Client: The target is a transcriptional regulator from Sutterella: MERATFKAVCEFFGSQKKTASALGVTPGAVNHVARGRKKLPLWWCLSIERLTGGAFSREALRPDVPWSAFDRQSVHEKPSWRPDARR

The starting nanobody, numbered sequentially, is: QVKLEESGGGLVQAGRSLRLSCAASEHISSMSVMGWFRQAPGKERESVAVILFSSGYISYADSVKGRFTISRDNAKKTLYLQMNSLKPEDTAVYYCAARPKSDRNYMSWGQGTQVTVSS

Predicted starting complex, target first:
Amino acid sequence: MERATFKAVCEFFGSQKKTASALGVTPGAVNHVARGRKKLPLWWCLSIERLTGGAFSREALRPDVPWSAFDRQSVHEKPSWRPDARR
Amino acid sequence: QVKLEESGGGLVQAGRSLRLSCAASEHISSMSVMGWFRQAPGKERESVAVILFSSGYISYADSVKGRFTISRDNAKKTLYLQMNSLKPEDTAVYYCAARPKSDRNYMSWGQGTQVTVSS
């Protein structure tokens, strides 16, 4: 169950609302995953890895997924992370 | 906003150790997130080690696991990065980052400290 790890992702971004904004999804979708009502979508894992600079790898977020078996266009790009500059 | 100042960087030979320090203007107990990030020339900034204090989650980049250790001294308001068995690939500017519990929207960053590892 990835619920505890995903709550840490929300803590990293600052809130569920901030996590939703960073991922380009609704706060409701984030809440469902944070509460364990839905599994963490695979494309969220890729985005979270990139957005956090690797603080949360796809393997850490979904260890049940055989990531090495996937051929992905973004596999050649390094994860990146930017601080939230809004203040 | 918390102020952060890194120190301890320098030029070292491969296989040697360095310890980075990050002095914070506020107590570590008042932070929700603290960590170390690095950026090498021509590369994007990447996470090295991060502590999320509410969840207790600690992450390390795969490339540094077993070699680097994040730690803290609450009395000194200081976050540390112990870097052992350094490799040329660890060459980068290392940044301390933190978000206070009171500031849930913004991460504060230090100025960075250069670490250069020669072969």

Consultant: All structures and outcomes here come from computer predictions, not measurements.

Client: What does S55K do? The binder's Ser55, in CDR2, hydrogen-bonds to target Glu11 and rests against target Ala8.

Consultant: Computed binding goes down. Lysine only grazes target Lys7 and Glu11, although the binder's Ser54 gains a hydrogen bond to Glu11. Opposite charge apparently cannot replace serine's short, well-placed bonds.

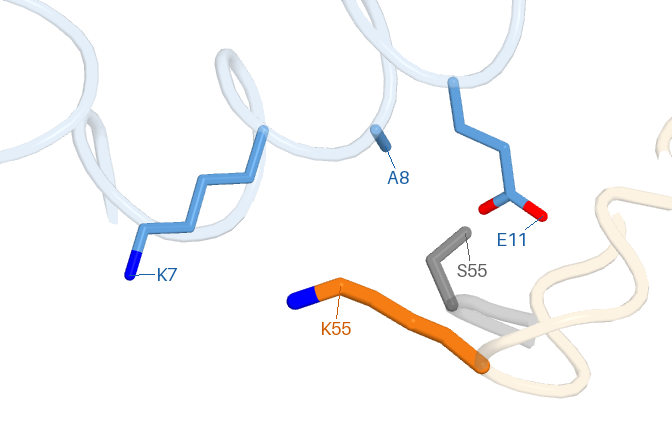
S55K beside target Lys7, Ala8 and Glu11, with the old side chain gray, the new one orange and the target blue. The close-ups each come from a single predicted structure, whose polar contacts are dashed; a bond that most other predictions lack is treated as absent in the text.

Client: And S32G, in CDR1, where serine just brushes target Glu11?

Consultant: Computed binding goes up, and this design becomes the baseline. The contacts don't explain why: glycine also just brushes Glu11, some packing elsewhere is lost, and the binder's Arg99 now lies near target Lys18, another positive charge.

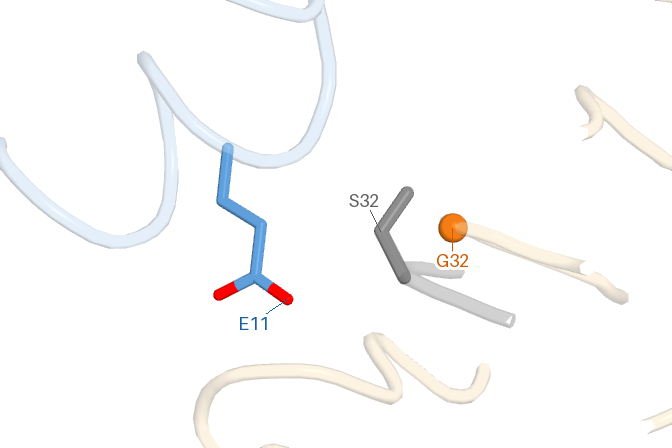
S32G with target Glu11.

Client: What about Y57V, I58L and R104S together? Tyr57 lies against target Ala8 and Phe56, Ile58 has no lasting contact, and Arg104 skims target Lys18.

Consultant: Computed binding holds about level, so the baseline stays. Neither Val57 nor Leu58 keeps hold of the target, but Ser104 makes a backbone hydrogen bond with Lys18, and the binder's Phe37 meets target Phe12 again. Those gains may offset losing the tyrosine ring.

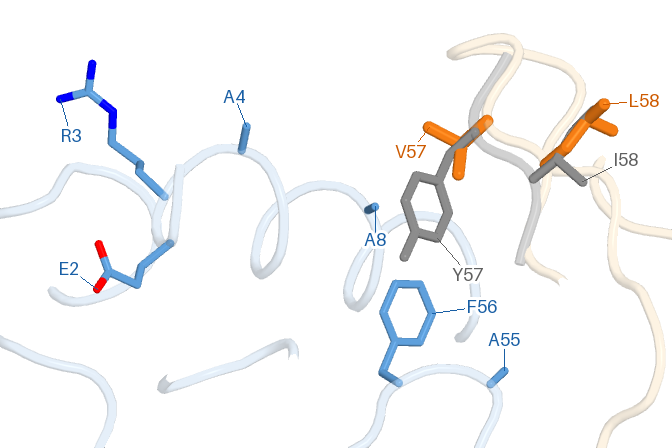
Y57V and I58L with target Ala8, Ala55 and Phe56.

Client: Suppose we combine S54R, Y57K and M107P. Ser54 touches target Glu11 and has a backbone hydrogen bond to it, Tyr57 covers target Ala8 and Phe56, and Met107 leans on target Phe12.

Consultant: Down goes computed binding. Arg54 keeps serine's contacts, but Lys57 hardly reaches Ala8 and Pro107 leaves Phe12. The lost hydrophobic packing is a likely cause, though no single mutation can be blamed.

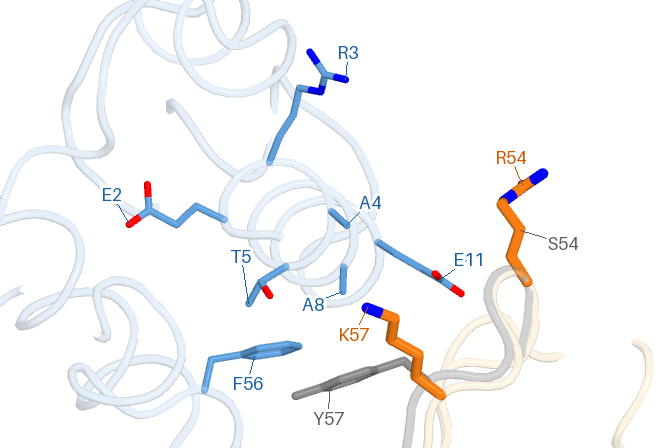
Y57K and S54R with target Ala8, Glu11 and Phe56.

Client: How do V50W, R99Y and N105E fare? Val50 sits against target Phe12, Arg99 in CDR3 hydrogen-bonds to the backbone of target Glu11 and Phe12, and Asn105 grazes target Lys18.

Consultant: Computed binding goes down sharply, and no reliable complex emerges, so there are no new contacts to read. Tryptophan may be too bulky for valine's space, and tyrosine lacks arginine's several hydrogen-bond donors.

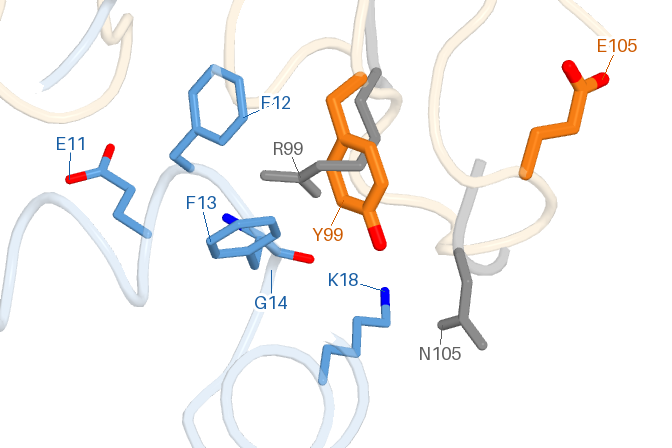
R99Y and N105E, laid onto the earlier pose, with target Glu11, Phe12 and Lys18.

Client: What happens with L52F alone? Leu52, in CDR2, nestles against target Ala8, Glu11 and Phe12.

Consultant: It takes computed binding down. The ring keeps those partners and adds target Phe56, but the binder's Val50 loses Phe12 and its Arg99 loses the bond to Glu11's backbone. The larger side chain seems to gain contact at its neighbors' expense.

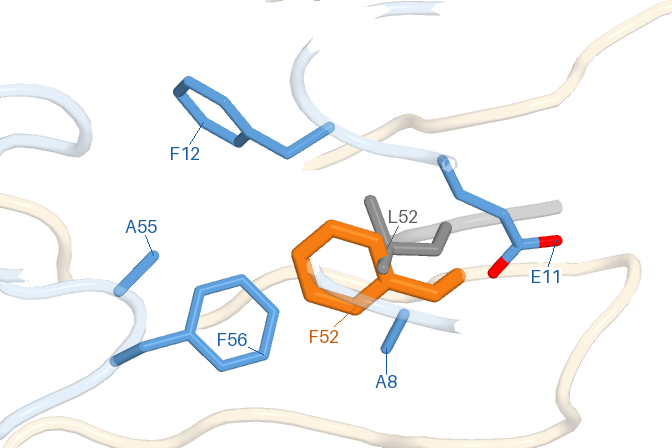
L52F with target Ala8, Glu11, Phe12 and Phe56.

Client: And G32Y, S59Y and N105L? Gly32 and Asn105 lightly touch target Glu11 and Lys18 respectively, while Ser59 hydrogen-bonds to the backbone of target Ala55.

Consultant: Computed binding goes far down, with the binder's placement uncertain. Two small residues become large rings, so crowding and the loss of Ser59's bond are plausible causes.

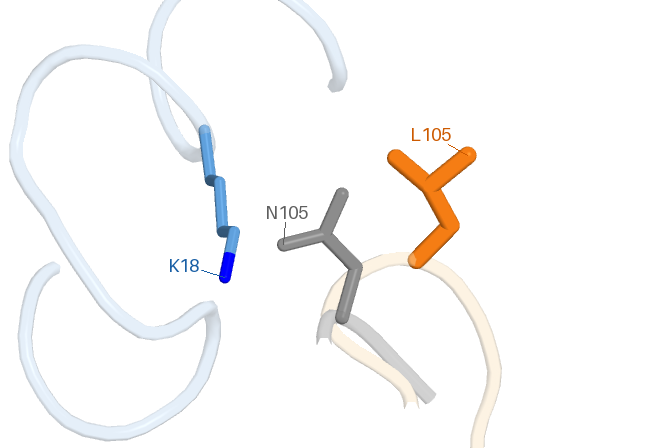
N105L with target Lys18.

Client: What if L52F comes with F53L and R99F? Leu52 contacts target Ala8, Glu11 and Phe12, Phe53 skims Glu11, and Arg99 bonds to the backbone of Glu11 and Phe12.

Consultant: This design sends computed binding steeply down and yields no trustworthy pose. L52F is already unfavorable alone, and a phenylalanine side chain at 99 cannot donate hydrogen bonds, which may deepen the loss.

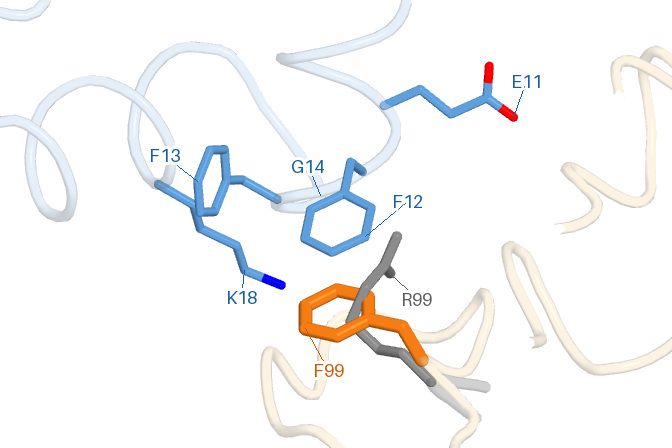
R99F, laid onto the earlier pose, with target Glu11, Phe12 and Lys18.

Client: How about S55D, replacing the serine that hydrogen-bonds to target Glu11?

Consultant: Computed binding goes down. Aspartate merely brushes target Ala4 and Ala8, and the binder's Ser54 also loses its bond to Glu11, though some packing returns elsewhere. Repulsion may contribute, but lysine also lowers computed binding here, so losing serine's bonds is the likelier shared cause.

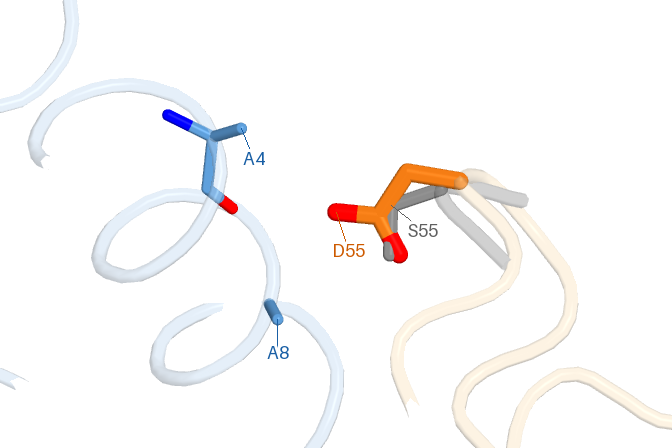
S55D with target Ala4 and Ala8, the old binder laid onto the new pose.

Client: Then S54D, S55T and G56Y? Both serines hydrogen-bond to target Glu11, and the binder's Gly56 makes no steady contact.

Consultant: They bring computed binding a long way down, without a dependable pose. Threonine keeps a hydroxyl, but Asp54 would put acid beside acid, and replacing glycine may distort the loop. These effects can't be separated.

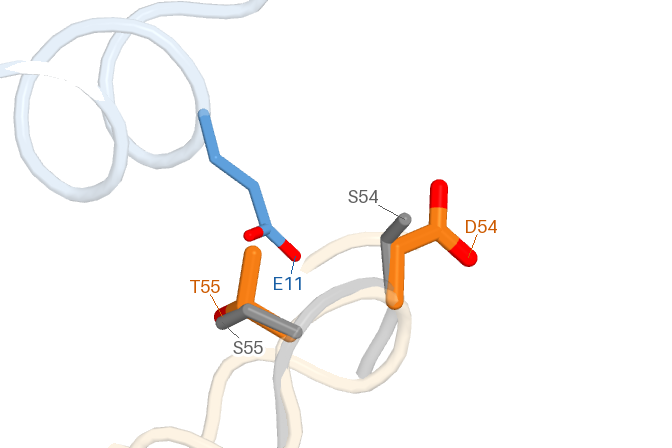
S55T and S54D, laid onto the earlier pose, with target Glu11.

Client: What of G32K, L52F and S55D? Gly32 grazes target Glu11, Ser55 bonds to it, and Leu52 lies on it and on target Ala8 and Phe12.

Consultant: Computed binding goes down heavily, and the complex is left unresolved. L52F and S55D each cost something alone, so their penalties may add up. Lysine's share is unknown.

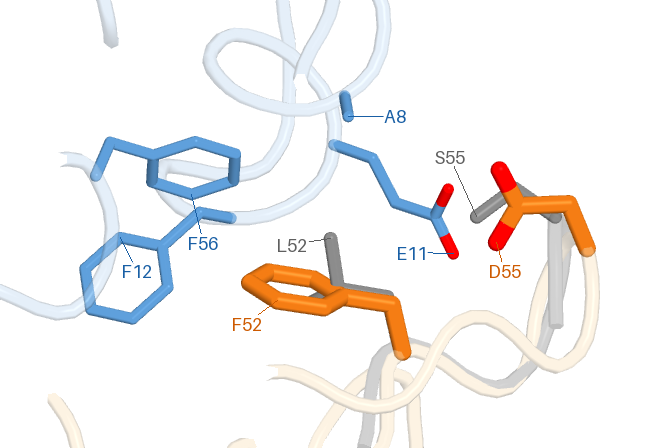
L52F and S55D, laid onto the earlier pose, with target Ala8, Glu11 and Phe12.

Client: And L52R, at the leucine touching target Ala8, Glu11 and Phe12?

Consultant: That one mutation drives computed binding far down and leaves no credible pose. Despite the nearby glutamate, this spot is largely hydrophobic, and a long, charged side chain probably fits it poorly.

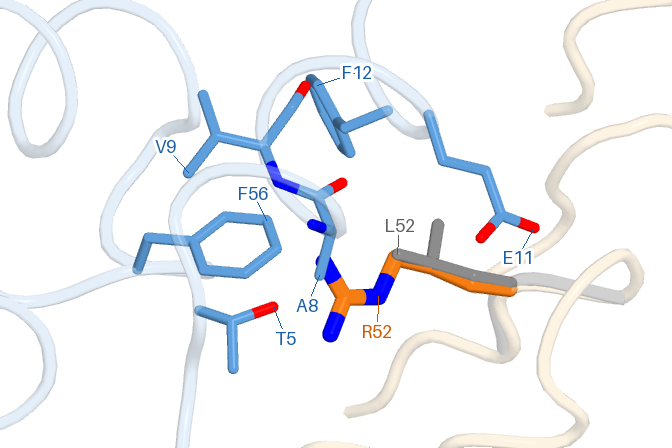
L52R, laid onto the earlier pose, with target Ala8, Glu11 and Phe12.

Client: What does I58E do? Ile58 has no lasting contact with the target.

Consultant: Computed binding is essentially unchanged, and the baseline stands. Glutamate makes no steady contact either, which presumably explains why the charge is tolerated.

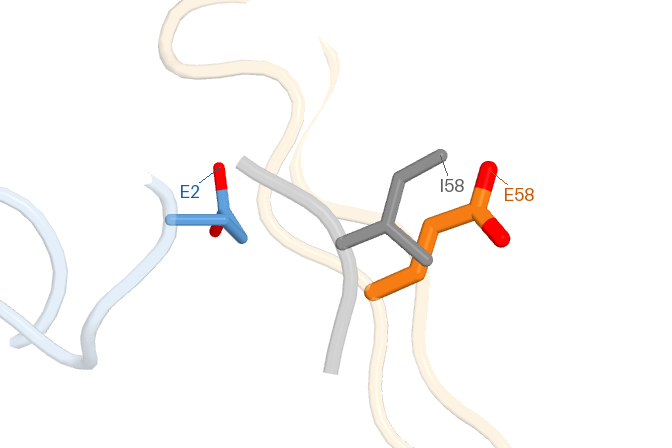
I58E with target Glu2.

Client: How about F53R, S55F and Y57N? Phe53 brushes target Glu11, Ser55 hydrogen-bonds to it, and Tyr57 rests on target Ala8 and Phe56.

Consultant: Here computed binding goes down a great deal. Arg53 still only brushes Glu11, the new residues at 55 and 57 lose touch with the target, and the binder's Met107 comes off target Phe12. Added packing elsewhere apparently cannot cover those losses.

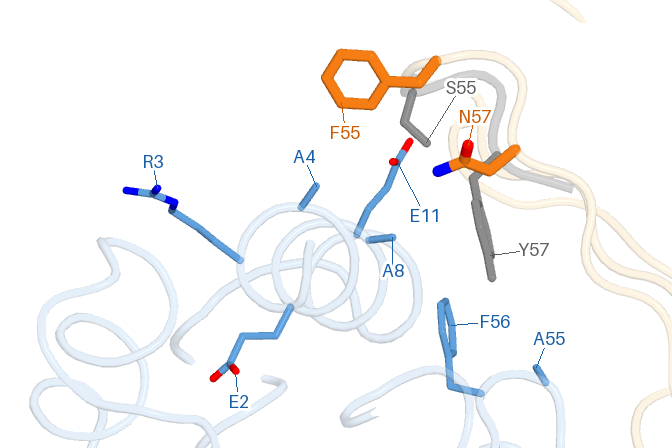
Y57N and S55F with target Ala8, Glu11 and Phe56.

Client: And L52N, again where leucine meets target Ala8, Glu11 and Phe12?

Consultant: Computed binding goes down steeply, with no convincing placement. Asparagine is near leucine's size but polar. Taken with arginine and phenylalanine, this suggests the position needs both hydrophobicity and the proper shape.

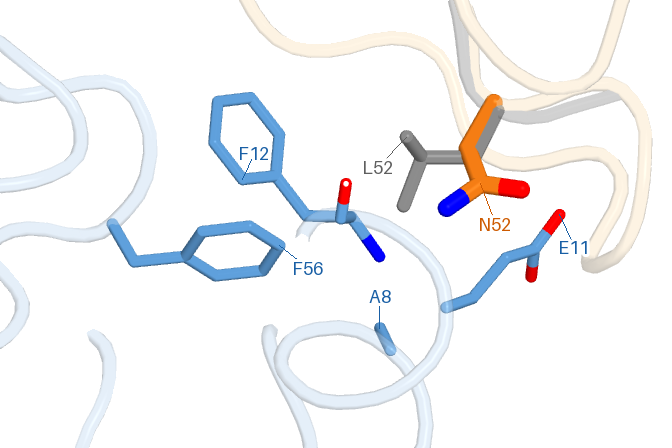
L52N, laid onto the earlier pose, with target Ala8, Glu11 and Phe12.

Client: What about S55N, Y57H and I58K? Ser55 bonds to target Glu11, Tyr57 covers target Ala8 and Phe56, and Ile58 has no regular partner.

Consultant: The design takes computed binding far down, and its pose is uncertain. Since position 58 tolerates other changes, suspicion falls on the other two: asparagine may not reproduce serine's geometry, and histidine is a smaller, more polar ring.

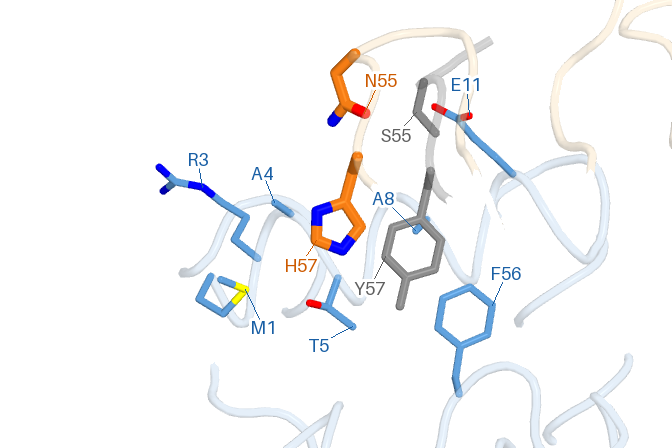
Y57H and S55N with target Ala8, Glu11 and Phe56.

Client: And S55D, Y57R and N105R? Ser55 hydrogen-bonds to target Glu11, Tyr57 contacts target Ala8 and Phe56, and Asn105 skims target Lys18.

Consultant: Again computed binding goes sharply down, with no reliable complex. Beyond the cost of S55D, the arginines would place charge on a hydrophobic patch and beside a lysine, either of which could hurt.

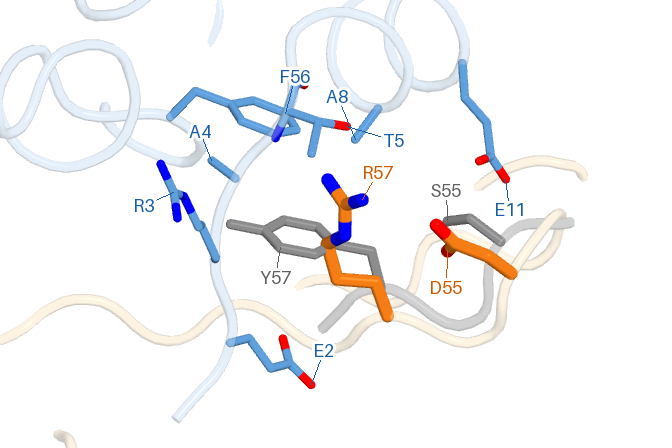
Y57R and S55D, laid onto the earlier pose, with target Ala8, Glu11 and Phe56.

Client: How do S54K, N105G and M107F fare? Ser54 touches target Glu11 and has a backbone bond to it, Asn105 grazes target Lys18, and Met107 sits against target Phe12.

Consultant: Computed binding goes up, making this the baseline. Lys54 keeps serine's contacts, Gly105 forms a backbone hydrogen bond with Lys18, and Phe107 lies against Phe12. The binder's Arg99 also settles onto target Phe13. Glycine's flexibility, ring-to-ring packing and positive charge near Glu11 could each help, but none is isolated.

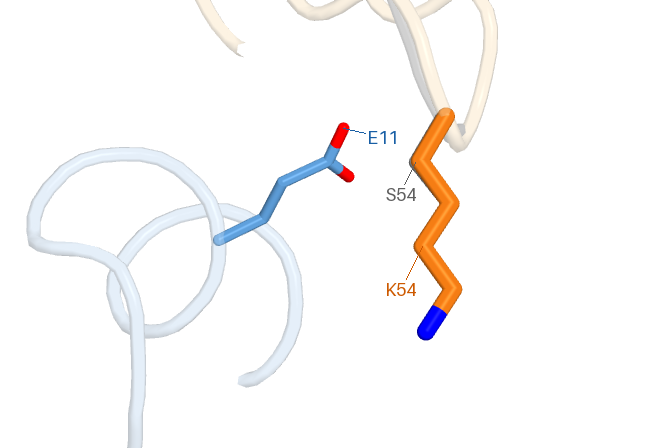
S54K with target Glu11.

Client: What about L52Y, S55G and S59G? Leu52 lies on target Ala8, Glu11 and Phe12, Ser55 bonds to Glu11, and Ser59 to the backbone of target Ala55.

Consultant: Computed binding goes far down from that baseline, and no dependable pose remains. Two hydrogen-bonding hydroxyls disappear while a bulky ring replaces leucine, and all three changes may contribute.

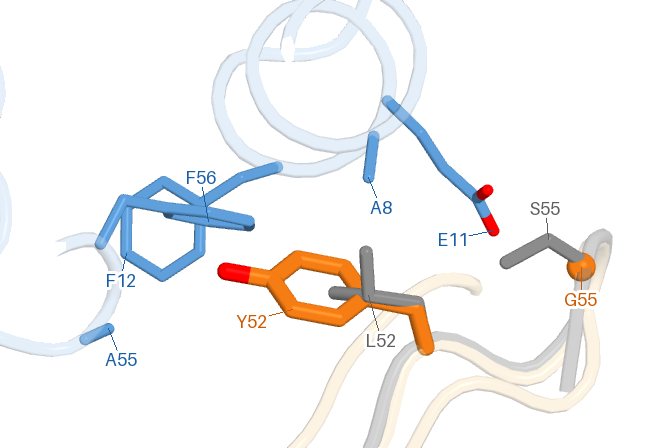
L52Y and S55G, laid onto the earlier pose, with target Ala8, Glu11 and Phe12.

Client: Which design is best overall?

Consultant: The one carrying S32G, S54K, N105G and M107F. Its computed binding is far above the start's, though the predicted interface is only moderately certain: QVKLEESGGGLVQAGRSLRLSCAASEHISSMGVMGWFRQAPGKERESVAVILFKSGYISYADSVKGRFTISRDNAKKTLYLQMNSLKPEDTAVYYCAARPKSDRGYFSWGQGTQVTVSS

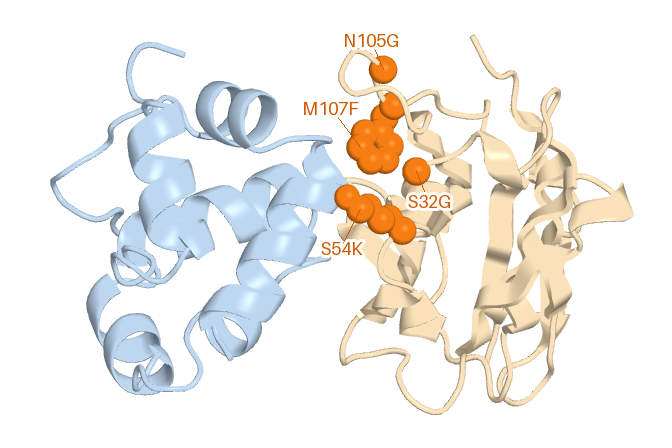
The final complex, target pale blue and binder pale orange, with side chains that differ from the start as orange spheres.

Client: So what does this target want from a binder?

Consultant: The predictions favor hydrophobic cover for the target's helical Ala8 and Phe12, ringed by hydrogen bonds. On the binder, Val33, Val50, Leu52 and Phe107 gather around that phenylalanine, with leucine preferred at 52 over every replacement tried. Tyr57 covers target Ala8 and Phe56, although one combination does without it.

For target Glu11, they favor a small hydroxyl at binder position 55 and a backbone bond from 54, where lysine fits. The binder's Arg99 bonds to the backbone of target Glu11 and Phe12, its Ser47 and Ser59 hold the target loop at Gly53 and Ala55, and its Asp103 and Gly105 make backbone bonds with target Lys18. Glycine is favored at 32, for unclear reasons, and 58 is tolerant.

They disfavor polar, charged or aromatic residues at binder position 52 and either charge at 55. Replacing Val50, Ser59 or Arg99 also looks risky, though that evidence comes only from combined mutations.